User: Which surface of this Methanocella acylphosphatase does the 68-residue minibinder cover?
Target: MKAVDVLISGRVQKVGYRAFTRKNALLLGIKGYVENMPDGKVHAVLEGDDHQIDKLLELLRQGPVVSQVRDIKVTEIERAGHQGFEVR
Starting binder: SRTEREYESLIRLYERAYRRYARRPSRGDPRFRRILRKLAEHIAFFKRELRRYRRRRRRGGARERSLF

Here is the predicted structure of the unmutated complex.
Amino acid sequence: MKAVDVLISGRVQKVGYRAFTRKNALLLGIKGYVENMPDGKVHAVLEGDDHQIDKLLELLRQGPVVSQVRDIKVTEIERAGHQGFEVR
Amino acid sequence: SRTEREYESLIRLYERAYRRYARRPSRGDPRFRRILRKLAEHIAFFKRELRRYRRRRRRGGARERSLF
């Protein structure tokens, strides 16, 4: 079990990125949340199994089809005990 | 609602992208076929989510949160 803070840059807002993230997080059993940032980035907190987090990160690097992911910064963080996966 | 408008905008965006790629001669290029397939999958997903949201609104339990 680990938790990561993820910051995604690119054409990632208004392209279904948060819905894509939630769908895949739920399929992989990952808890946390995803949100749009005022600067145009997407931010996520992912909490769950190390292997499933790595799978989700690979999907996030791809993004949904009309997105363009320029950069993804991943930082390990302390687990907070999220119970589900929210879009904020 | 804002959530419905957001889903509708995404569906329109993805449908426009689909039509653009579908007009190109795909002369056996598997990259274009894969893009069209993924676009169709996203359109279907957003339409399902919009239907689920609308059903919840009719029952009075829907949250007003952006999913995009």

Reply: It covers the target's loop around V15 and G16, the adjoining helix from R18 to K23, and a hydrophobic loop carrying P64, V65 and V66, using two helices and a tail. The structures and binding effects here all come from prediction, not measurement. Each variant is compared with the template, the best design so far.

User: Binder Y14 hydrogen-bonds to target V15's backbone and touches V66. In the tail, L67 meets target A19 and V87, and F68's backbone bonds to target R18 and N36. In the model, do Y14N, L67V and F68A together tighten or loosen the complex?

Reply: They tighten the modelled complex, and this becomes the template. N14 and V67 only graze the target, while A68 rests against target K14, bonding backbone to backbone. Binder I35 picks up target V65, F46 shifts from target G16 to A19, and F45 loses its packing. Smaller side chains may let the binder settle differently, but this variant cannot apportion credit.

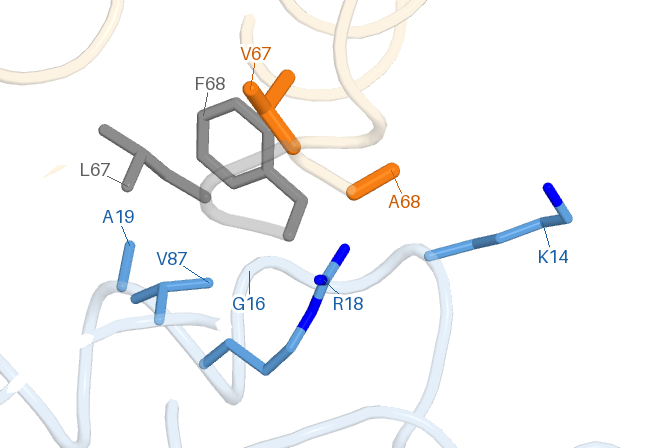
F68A and L67V near target K14, R18 and A19, with old side chains gray, new ones orange and target residues blue. Throughout, dashed lines are the polar contacts of just the one model drawn; the discussion ignores those that don't recur across predictions.

User: Binder N14 grazes target V66, K38 lies against target V65, and S66 hydrogen-bonds to target R18. Is N14E with K38V and S66Y a gain-of-affinity combination?

Reply: No, predicted affinity falls sharply, and no reliable docking emerges. Losing serine's bond or lysine's reach could each contribute.

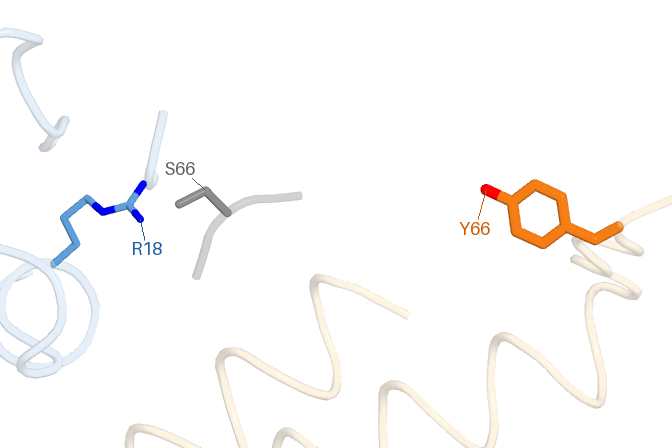
S66Y beside target R18, overlaid on the template's pose.

User: Binder L39 contacts target V65, while S66 and A68 hold target R18 and K14. What happens to binding with L39K, S66D and A68D?

Reply: It likely drops steeply, with the binder's placement left uncertain. Aspartates might seem suited to those basic residues, but any benefit may be outweighed by putting a charge at hydrophobic position 39.

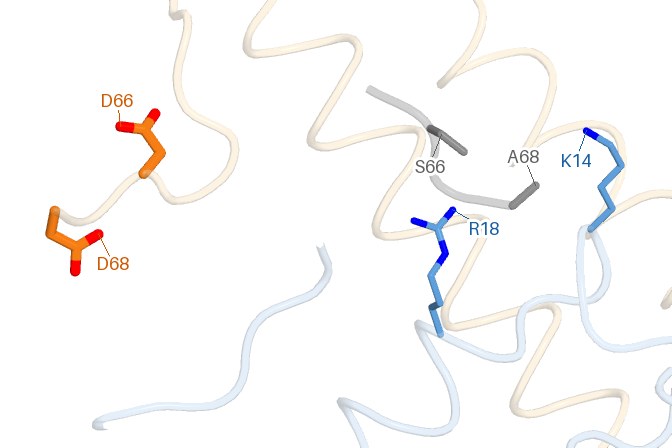
A68D and S66D near target K14 and R18, overlaid on the template's pose.

User: Binder L10 covers target V15 and G16, L39 meets V65, and F46 meets A19. Would L10K, L39Q and F46Y hurt the grip?

Reply: Yes, predicted binding is far weaker, with no convincing arrangement. All three add polarity at nonpolar contacts, a plausible but shared cause.

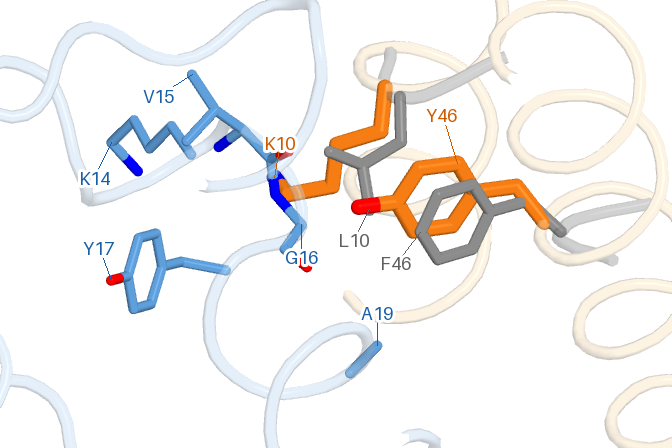
L10K and F46Y near target V15, G16 and A19, overlaid on the template's pose.

User: Binder N14 only brushes target V66. Does restoring tyrosine, N14Y, strengthen the hold?

Reply: No, predicted binding gets weaker. Tyrosine regains its bond to target V15 and its packing on V66, and some contacts appear elsewhere, but binder I35 and F46 lose target V65 and A19. The ring seems to favor a poorer overall seating, so asparagine stays.

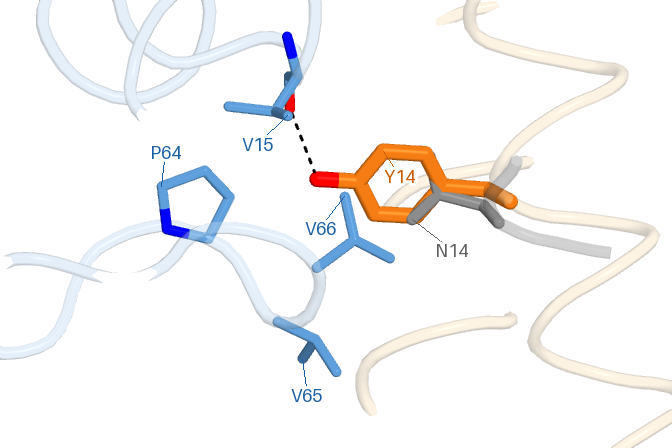
N14Y near target V15, P64, V65 and V66.

User: Binder I35 touches target V65, F46 touches A19, and A68 touches K14. Do I35V, F46T and A68L weaken binding?

Reply: Yes, greatly, by prediction, and the model cannot settle on a placement. Losing the large ring at 46 is one possible cause among the three.

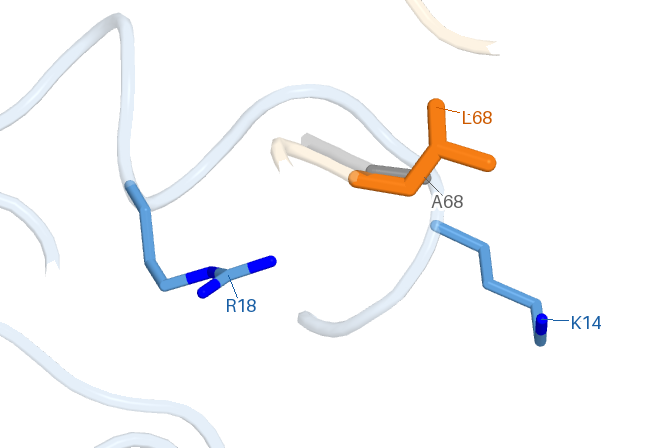
A68L near target K14 and R18.

User: Binder I35 sits against target V65. In the model, does I35K tighten or loosen the complex?

Reply: It tightens the modelled complex and becomes the template. K35 touches the same valine, so contacts alone don't explain the gain. Perhaps lysine's flexible carbon chain covers V65 while its charge stays in water.

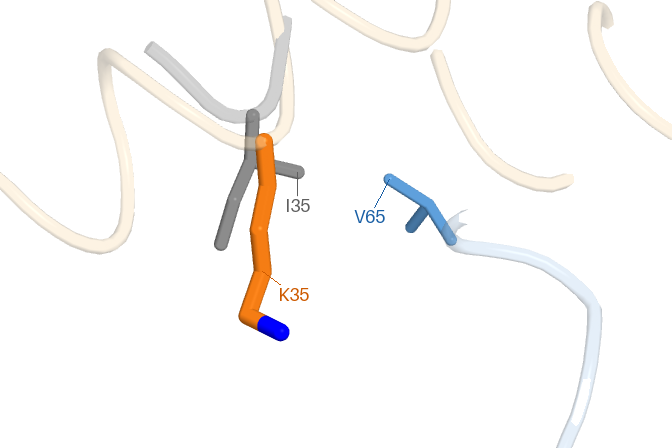
I35K beside target V65.

User: Binder L13 bridges target V15 and V66. Is L13K a gain-of-affinity substitution?

Reply: No, computed affinity plunges, and no dependable complex forms. A site between two valines probably needs leucine's nonpolar bulk and offers a charge little access to water.

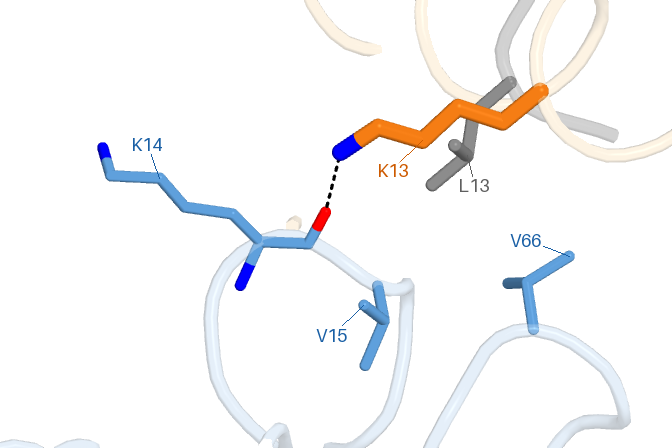
L13K near target K14, V15 and V66.

User: Binder E41 has no consistent contact with the target. What happens to binding in the E41Y variant?

Reply: It likely stays put, so the template keeps glutamate. Tyrosine reaches target K23, but leaning on a flexible surface lysine may be worth little.

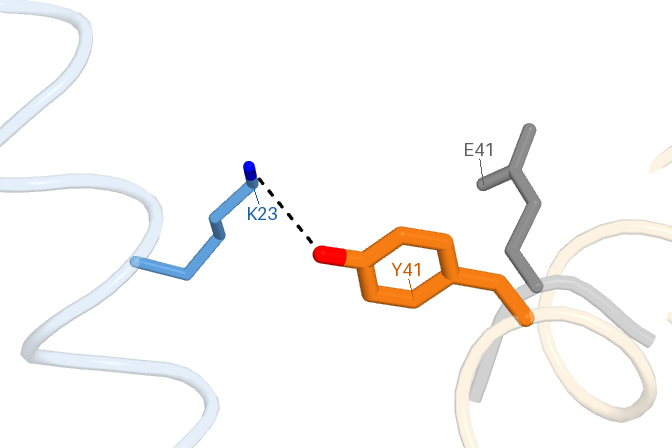
E41Y beside target K23.

User: Binder K35 lies along target V65. Would K35V hurt the grip?

Reply: Yes, it is expected to weaken binding, although valine still touches V65. Like isoleucine, valine branches next to the backbone, which may suit this helical position less well than lysine's straight chain.

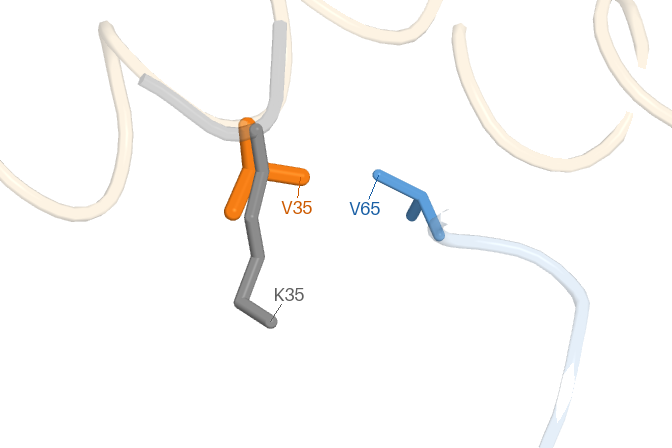
K35V beside target V65.

User: Binder A68 touches target K14 and bonds to its backbone. Does A68V strengthen the hold?

Reply: No, predicted binding stays roughly where it was, and alanine remains. V68 keeps those contacts and adds a backbone bond to target V15, while binder H42 gains target F20 and S66 another bond to R18. These additions bring no clear benefit; the tail's end may rely mostly on its backbone.

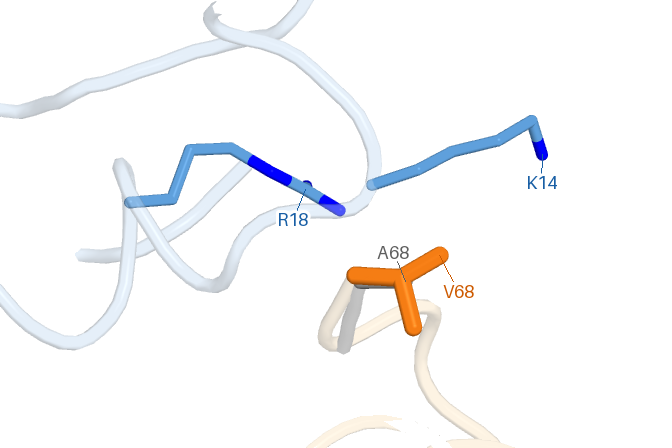
A68V near target K14 and R18.

User: Binder F45 only skims target A19. Does F45A weaken binding?

Reply: No, modelled binding looks unaffected, and the template stands. Alanine makes no lasting contact, suggesting the ring contributes little in this arrangement.

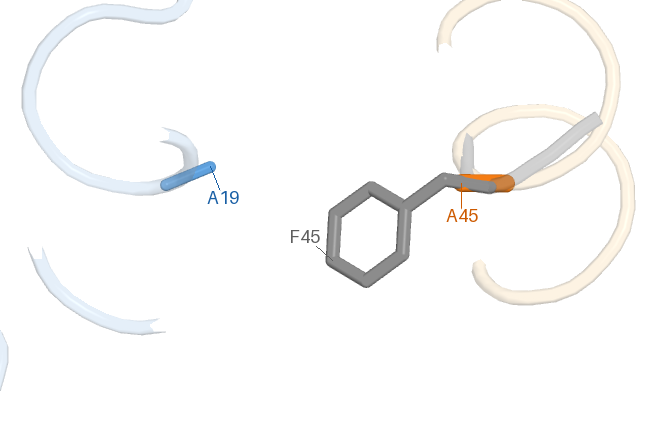
F45A near target A19.

User: Binder L13 nestles against target V15 and V66. In the model, does L13V tighten or loosen the complex?

Reply: It loosens the modelled complex drastically, leaving no trustworthy docking. Since both valine and lysine fare badly, this site probably needs leucine's reach and shape as well as its hydrophobicity.

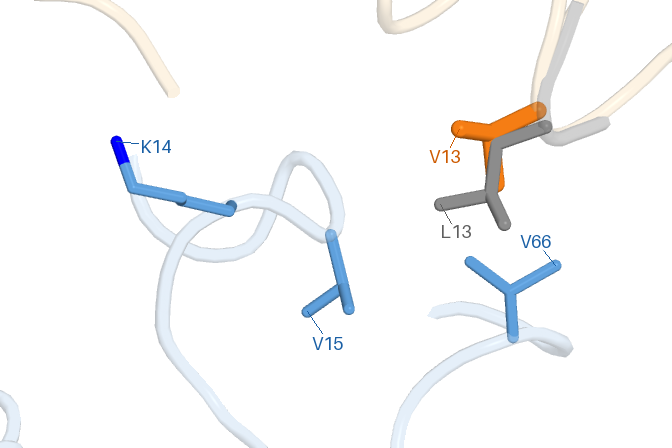
L13V near target K14, V15 and V66.

User: Binder H42 rests on target P64. Is H42M a gain-of-affinity substitution?

Reply: Yes, predicted affinity improves, making this the template. M42 packs against target F20 instead, and binder F45 regains target K23. Flexible, nonpolar methionine plausibly fits an aromatic face better than polar histidine does.

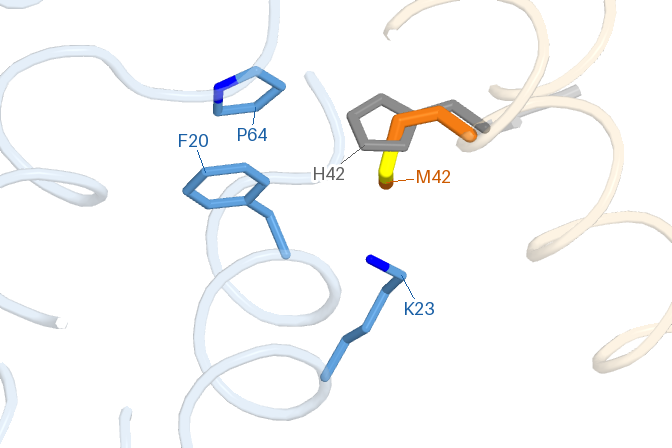
H42M near target F20, K23 and P64.

User: Binder K35 still contacts target V65. What happens to binding in the K35Y variant?

Reply: It likely goes down a long way. Tyrosine scarcely reaches V65, and binder M42 loses target F20. A rigid ring may fit poorly here and unsettle the helix's other contacts.

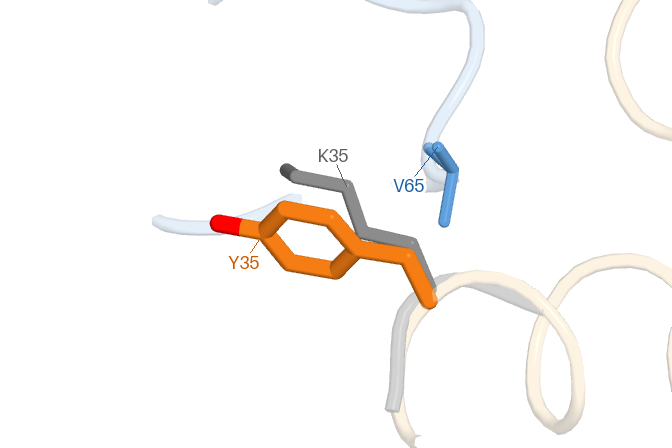
K35Y beside target V65.

User: Binder L10 covers target V15 and G16, K38 and L39 flank target V65, and K38 also hydrogen-bonds to target Q62. Would L10Q, K38Y and L39K hurt the grip?

Reply: Yes, predicted binding is much weaker, and the binder's position becomes unclear. Two leucines turn polar and lysine's bond is presumably lost, but their effects cannot be separated.

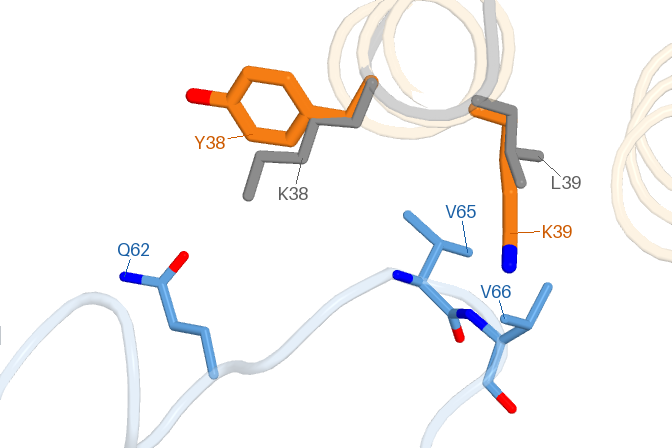
K38Y and L39K near target Q62, V65 and V66, overlaid on the template's pose.

User: Which design comes out best overall?

Reply: The one carrying Y14N, I35K, H42M, L67V and F68A. It is predicted to bind far better than the start, with a confidently modelled interface.
Final binder: SRTEREYESLIRLNERAYRRYARRPSRGDPRFRRKLRKLAEMIAFFKRELRRYRRRRRRGGARERSVA

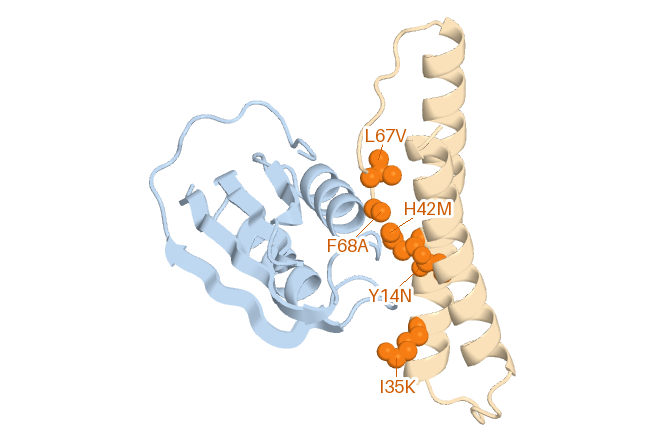
The final complex, with the target pale blue, the binder pale orange and the changed side chains as orange spheres.

User: What does this target want from a binder?

Reply: The predictions favor well-fitted nonpolar cover for its valines and nearby helix. The clearest single-change evidence supports binder leucine at 13 between target V15 and V66, methionine at 42 against target F20, lysine at 35 along target V65, and asparagine rather than tyrosine at 14.

They also favor keeping binder L10 on target V15 and G16, K38 and L39 around target V65, F46 on target A19, and S66 bonded to target R18, though these are only changed in groups. Binder position 68 holds target K14's backbone with either alanine or valine, and positions 41 and 45 tolerate the changes tried before M42 is introduced.

The predictions argue against shortening or charging position 13, putting branched or aromatic side chains at 35, and, less certainly, making 10, 39 or 46 polar. An extra contact alone is no reason to expect tighter binding.